# Nanobody side chains against a Mycoplasmopsis acyl carrier protein

The target, an acyl carrier protein from Mycoplasmopsis: MDRNKIKDIVVARLEKISKKKITPESSLEELKIDSLSLAELIYETELEFKIRIEDEALLKIKTVNNVIDTILNAKKN

The starting nanobody: EVQLVESGGGLVQPGGSLRLSCAASGFFFLAYSFAWFRQAPGKEREGVSGIDPFGGTTYYADSVKGRFTISSDNAKNTVYLQMNSLRPEDTAVYYCARTKKRFGPSLSEENMEYWGKGTLVTVSS

Structure prediction before any mutation:
Amino acid sequence: MDRNKIKDIVVARLEKISKKKITPESSLEELKIDSLSLAELIYETELEFKIRIEDEALLKIKTVNNVIDTILNAKKN
Amino acid sequence: EVQLVESGGGLVQPGGSLRLSCAASGFFFLAYSFAWFRQAPGKEREGVSGIDPFGGTTYYADSVKGRFTISSDNAKNTVYLQMNSLRPEDTAVYYCARTKKRFGPSLSEENMEYWGKGTLVTVSS
């Protein structure tokens, strides 16, 4: 999967959720993305990309770049 | 590193109330579903109530419907079981369990992967 394609998808989804302009450096906490919104993102991401993100990786997510890299490194289902 | 810690058990008279808590850590809380099970001395462990915080659904065994209420505080990663109108037959060790699969799982015992150590509830005069 191309990192730039993943970035564009993740940014678009997070902009829809947060209603704010987002860069790869943006912090999820500063964007005030709540836990339910993050759960929806993870659900849709695992389903679309047919991946399983490890819990340890999920707990370490703080920025948009972290989300992108986590998807790239996730185990394919 | 996955932990489920039950608390709130104790001794109570018939007709009384208790609130059990299950504090969860080590995983992304909202991705999973939870259930309360109980085991009385000499009996098989049985399901009591379950919750899917992501999907917003709840389940109750017939024996506890109308008396027990399951809920979650997603900000505190905690599941609660409010137990009202307690009866002697509710006496048991109560266990919190988390499902193996994320997002929309069955709440049956076979689908539980992690279990707390339990909290004792005694309903006696």

The site combined a largely nonpolar helical surface (target S35, L36, L38, A39, I42, Y43, L58 and L59) with the acids E40, E46 and D55 and the loop residues R52 and I53. All structures and binding outcomes here were computed, not measured. Each round was compared with the parent, the best design up to that point. Nanobody residues are numbered sequentially along the chain, and all edits are to the nanobody.

## CDR3 and the neighboring loops

Following F103→Y in round 1, the binder was predicted to bind much less tightly. In CDR3, F103 had rested against target I42 and Y43, whereas tyrosine kept only Y43. The added hydroxyl may have been hard to accommodate on this nonpolar patch.

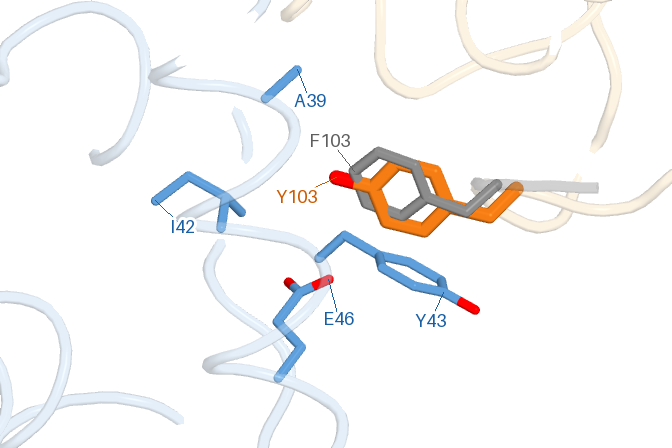
F103→Y beside target I42 and Y43, with the old side chain gray, the new one orange and target residues blue. Dashes in these pictures mark polar contacts in a single prediction; the discussion ignores those that don't recur across predictions.

Round 2's variant, F28→Y + L30→I + F54→G + R102→G, was a far worse predicted binder, with no reliable placement on the target. In the parent, F28 (CDR1) had covered target L38, A39 and L58, L30 (CDR1) had met S35, L36 and A39, and F54 (CDR2) had lain over A39, E40 and Y43. R102 (CDR3) had formed salt bridges to target E46 and D55. The glycines removed packing and charge, but no single edit could be blamed.

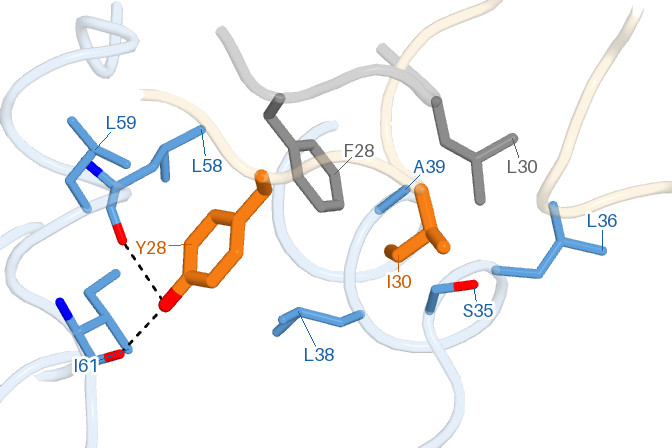
F28→Y and L30→I near target S35, L36, L38, A39 and L58.

With F103→L installed in round 3, the binder was expected to be greatly inferior, and its position was uncertain. Leucine is nonpolar but lacks the flat ring that had met target I42 and Y43, suggesting that shape mattered.

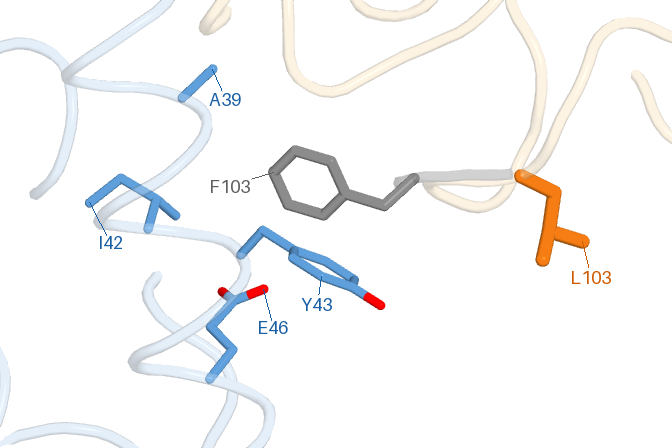
F103→L laid onto the parent's pose, near target I42 and Y43.

Carrying G26→L + F28→Y + Y32→R + F54→I, round 4's binder formed a far weaker predicted interaction and had no dependable pose. G26 had only grazed target D55 and L59, but its CDR1 neighbor Y32 had hydrogen-bonded to R52 and D55. Arginine there might have been repelled by target R52, though the changes to both phenylalanines could equally have been responsible.

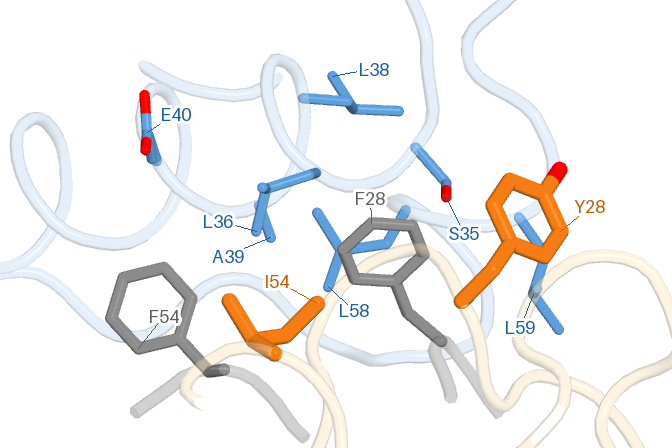
F28→Y and F54→I laid onto the parent's pose, near target L38, A39, E40 and L58.

After F103→M in round 5, predicted binding fell steeply, again without a trustworthy pose. Flexible methionine apparently could not replace a rigid ring against target I42 and Y43. The starting design remained the parent.

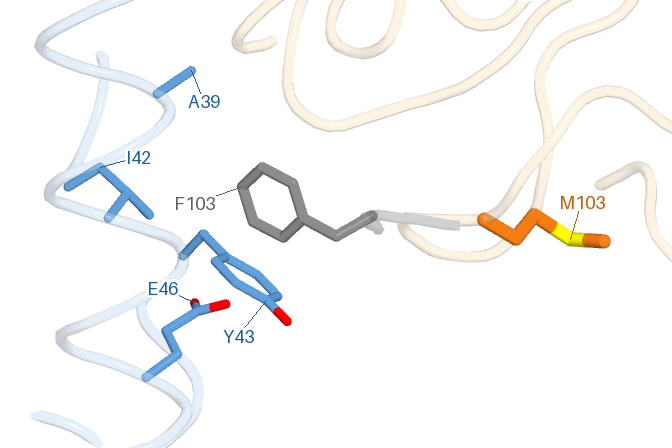
F103→M laid onto the parent's pose, near target I42 and Y43.

## CDR1 and the surface around target L58 and D55

Round 6's L30→A variant was a better predicted binder and became the parent. Leucine had touched target S35, L36 and A39, while alanine kept only S35. Nearby, binder F28 gained target S35, F54 gained L36 and R102 gained L58, although F27 lost its packing with D55 and F103 with I42. The smaller residue may have let its neighbors settle closer.

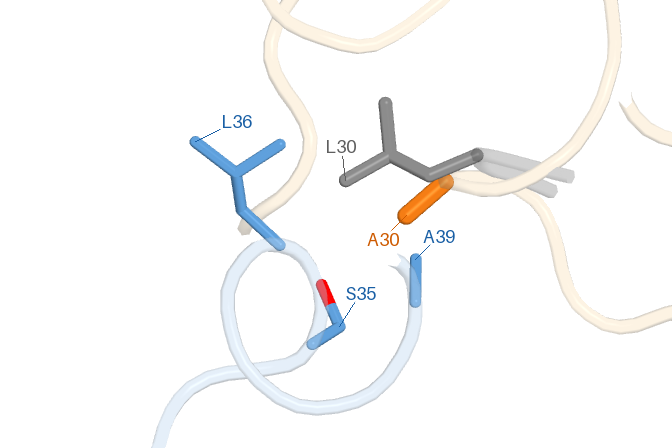
L30→A beside target S35, L36 and A39.

With F27→E in round 7, the binder was modelled as far inferior and could not be placed with confidence. F27 had only brushed target D55 and L59, so lost packing explained little. A negative charge near D55 was a plausible cause.

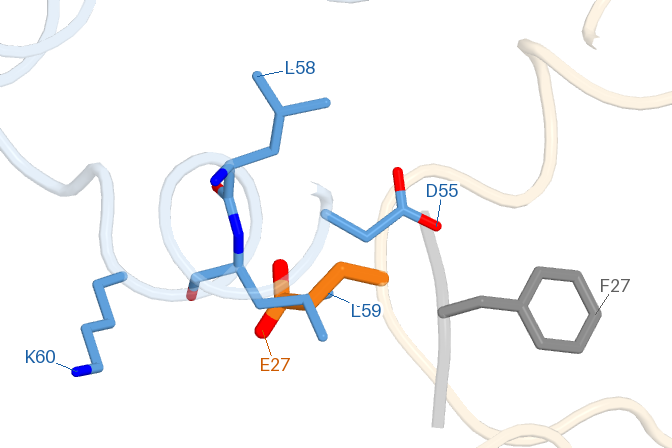
F27→E laid onto the parent's pose, near target D55 and L59.

Carrying F28→I, the round 8 binder made a weaker predicted interaction. Phenylalanine had spanned target S35, L38, A39 and L58, whereas isoleucine met L38 and I42. Binder A30 gained a backbone hydrogen bond to target S35, but F54 lost L36 and R102 lost L58. The branched side chain seemed to shift the fit unfavorably.

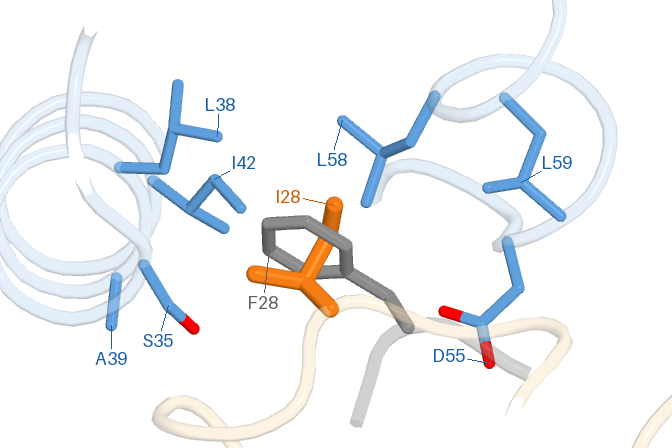
F28→I among target S35, L38, A39, I42 and L58.

Following R102→H in round 9, the binder was expected to hold the target far less tightly, and no convincing pose emerged. Arginine had paired with target E46 and D55, hydrogen-bonded to the I53 backbone and lain along L58. Histidine, shorter and mostly neutral, probably supplied neither the reach nor the charge.

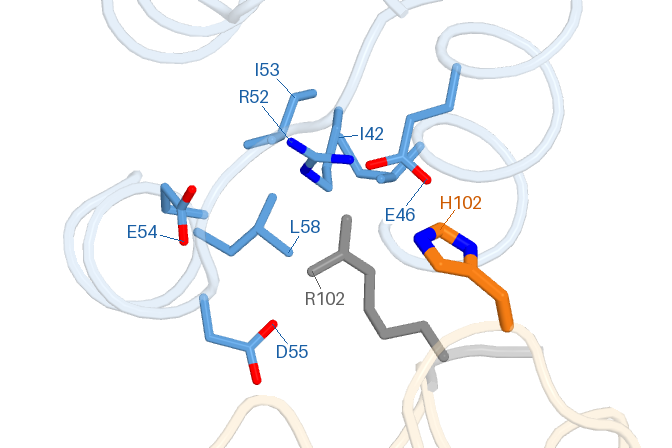
R102→H laid onto the parent's pose, near target E46, I53, D55 and L58.

The Y32→Q variant of round 10 was a much worse predicted binder. Tyrosine had both leaned on target D55 and hydrogen-bonded to it, while glutamine hardly reached it. Binder R102 also lost its D55 salt bridge and L58 contact. Binder R98 paired with D55 instead, but came close to the like-charged target R52. The ring's length and rigidity likely helped position the hydrogen bond.

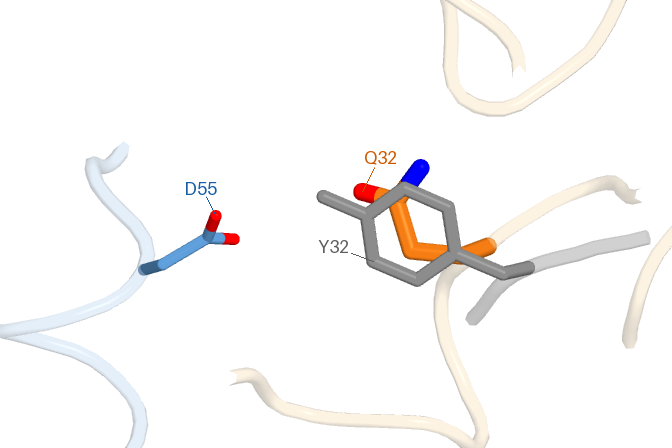
Y32→Q beside target D55.

With F28→G installed in round 11, the binder was predicted to be far poorer, with an unresolved pose. Glycine left no side chain to cover target S35, L38, A39 and L58, and may also have loosened CDR1.

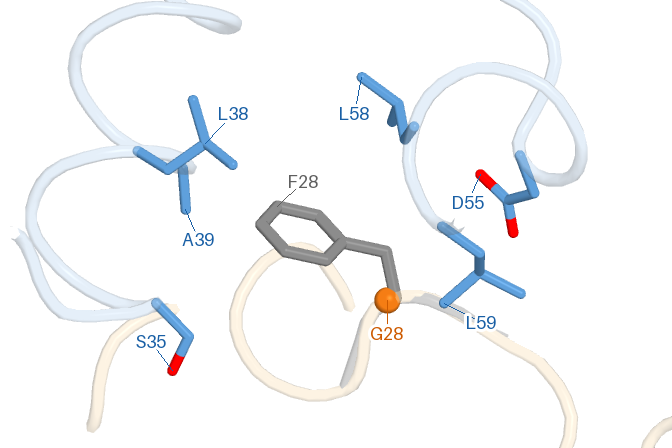
F28→G laid onto the parent's pose, near target S35, L38, A39 and L58.

Carrying R102→S, the round 12 binder had a much weaker computed interaction and no reliable placement. Serine can hydrogen-bond, but was presumably too short to reach the target I53 backbone, and it offered no charge to E46 or D55.

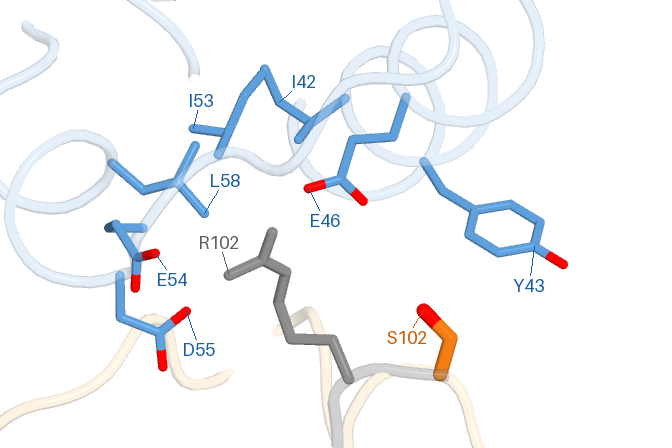
R102→S near target E46, I53, D55 and L58.

After F28→L in round 13, predicted binding was weaker. Leucine retained the ring's partners, target S35, L38, A39 and L58, while binder A30 moved from target S35 to L36 and binder R98 gained a salt bridge to D55. These contacts did not explain the decline, though leucine may have filled the space less completely. The L30→A design remained the parent.

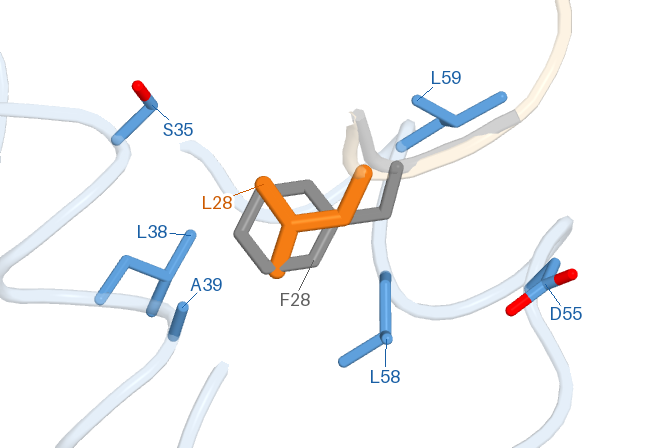
F28→L among target S35, L38, A39 and L58.

## The loops across target L36 to E46

Round 14's variant, F54→L + T57→S + R102→S + E109→P, was a far worse predicted binder whose pose was uncertain. F54 had covered target L36, A39, E40 and Y43, while T57 (CDR2) and E109 (CDR3) had made no lasting contact. R102→S had been very damaging alone, so this result said little about the other edits.

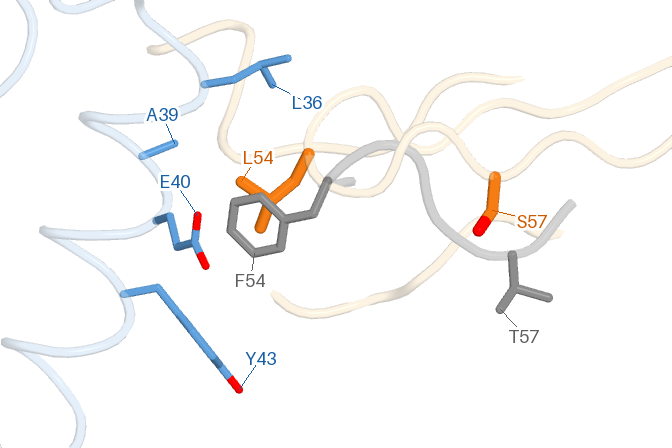
F54→L and T57→S, with target L36, A39, E40 and Y43.

With R102→K installed in round 15, the binder was predicted to be superior and became the parent. Lysine kept the salt bridge to target E46, the hydrogen bond to the I53 backbone and the contact with L58, but gave up the D55 bridge. Binder F103 regained target I42. A slimmer cation may have preserved the useful interactions while leaving the adjacent ring more room.

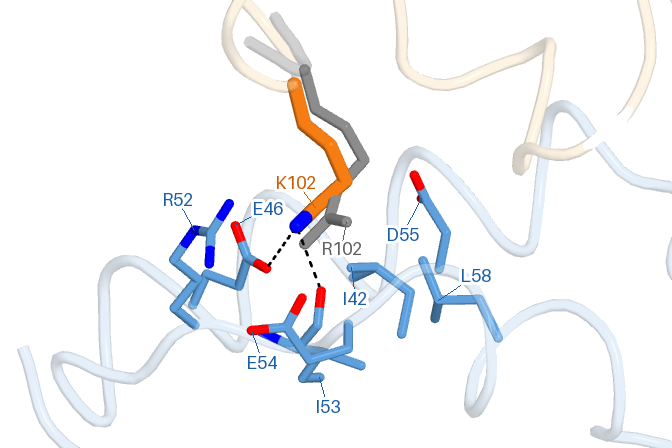
R102→K among target I42, E46, I53, D55 and L58.

Carrying G26→V + F27→Y + F28→L + F54→I, the round 16 binder formed a far weaker predicted interaction. V26 made no persistent contact, while Y27 settled against target L58 and L59. L28 met target L38 and I42, leaving S35, A39 and L58, and I54 lacked phenylalanine's contact with L36. Binder Y32 also stopped packing against target D55. F28→L had hurt alone and probably contributed, but its share was unknown.

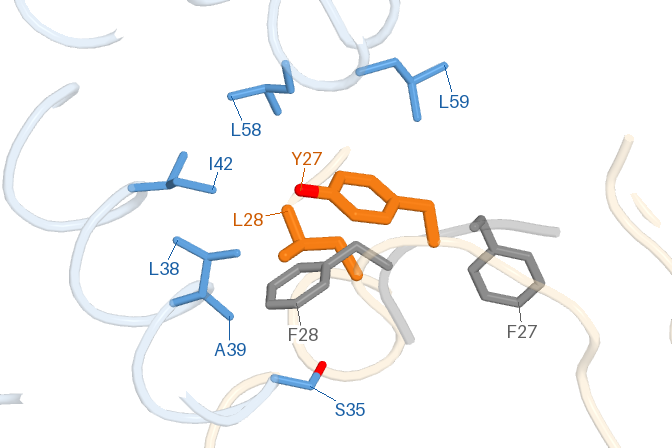
F28→L and F27→Y near target L38, I42, L58 and L59, with the parent laid onto the new pose.

Following S33→G + P53→I + F54→L + T57→S in round 17, the binder was predicted to bind more tightly and became the parent. L54 kept phenylalanine's contacts with target L36, A39, E40 and Y43, and the binder's new I53 lightly touched target L36. Positions 33 and 57 made no sustained contact before or after. A ring was evidently dispensable at 54 in this combination. Altered loop shape may have helped, but no edit could be credited individually.

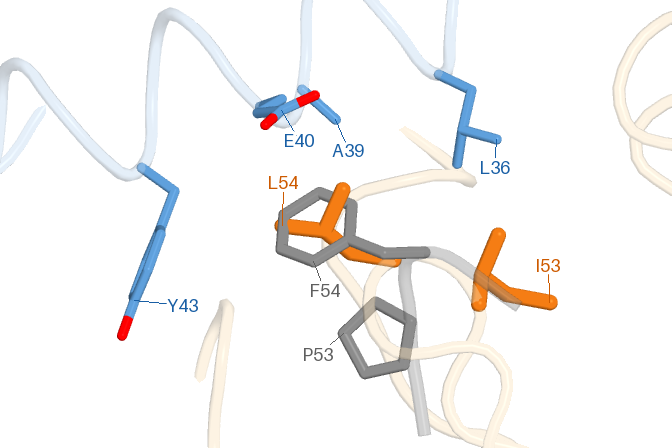
F54→L and P53→I near target L36, A39, E40 and Y43.

The F103→M variant of round 18 was a far worse predicted binder than this parent. Phenylalanine had lain against target I42, Y43 and E46, whereas methionine held no stable contact, and binder K102 lost target L58. As in round 5, a flexible chain seemed a poor substitute for the ring.

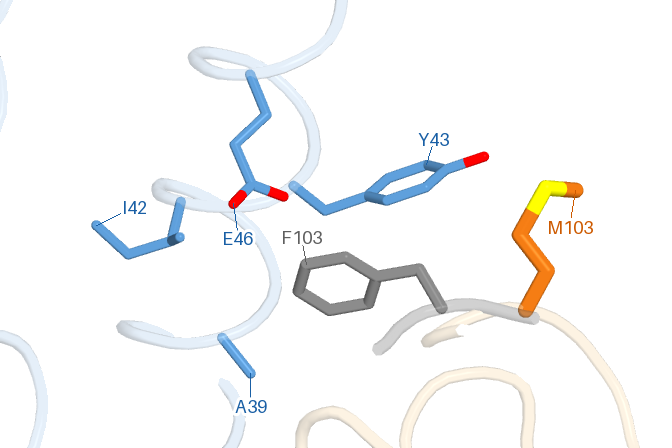
F103→M near target I42, Y43 and E46.

## What the target wants from a binder

The best design came from round 17 and carried L30→A + S33→G + P53→I + F54→L + T57→S + R102→K. It was predicted to bind far better than the start, with a confidently modelled interface.

Its sequence: EVQLVESGGGLVQPGGSLRLSCAASGFFFAAYGFAWFRQAPGKEREGVSGIDILGGSTYYADSVKGRFTISSDNAKNTVYLQMNSLRPEDTAVYYCARTKKKFGPSLSEENMEYWGKGTLVTVSS

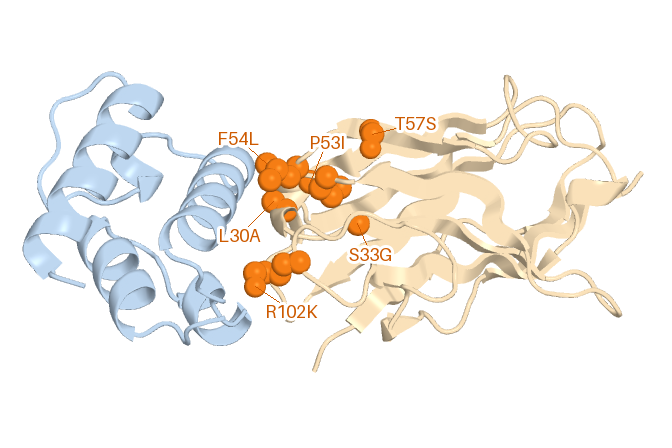
The final complex, with the target pale blue, the binder pale orange and side chains that differ from the start shown as orange spheres.

The predictions favored phenylalanine at binder 28, over target L38, A39 and L58, and at binder 103, against target I42, Y43 and E46. Aliphatic replacements fared worse at both, as did tyrosine at 103. At binder 102 they favored a long cation reaching target E46 and the I53 backbone, with lysine ahead of arginine. Tyrosine at binder 32 supplied packing and a hydrogen bond to target D55 that glutamine did not.

Elsewhere, less bulk was acceptable. Alanine was preferred to leucine at binder 30, beside target S35, and leucine at binder 54 served over target L36 to Y43, although it improved the prediction only as part of a group of edits. The predictions argued against an acid at binder 27 near target D55, a short or neutral residue at 102, and giving up the rings at 28, 32 or 103.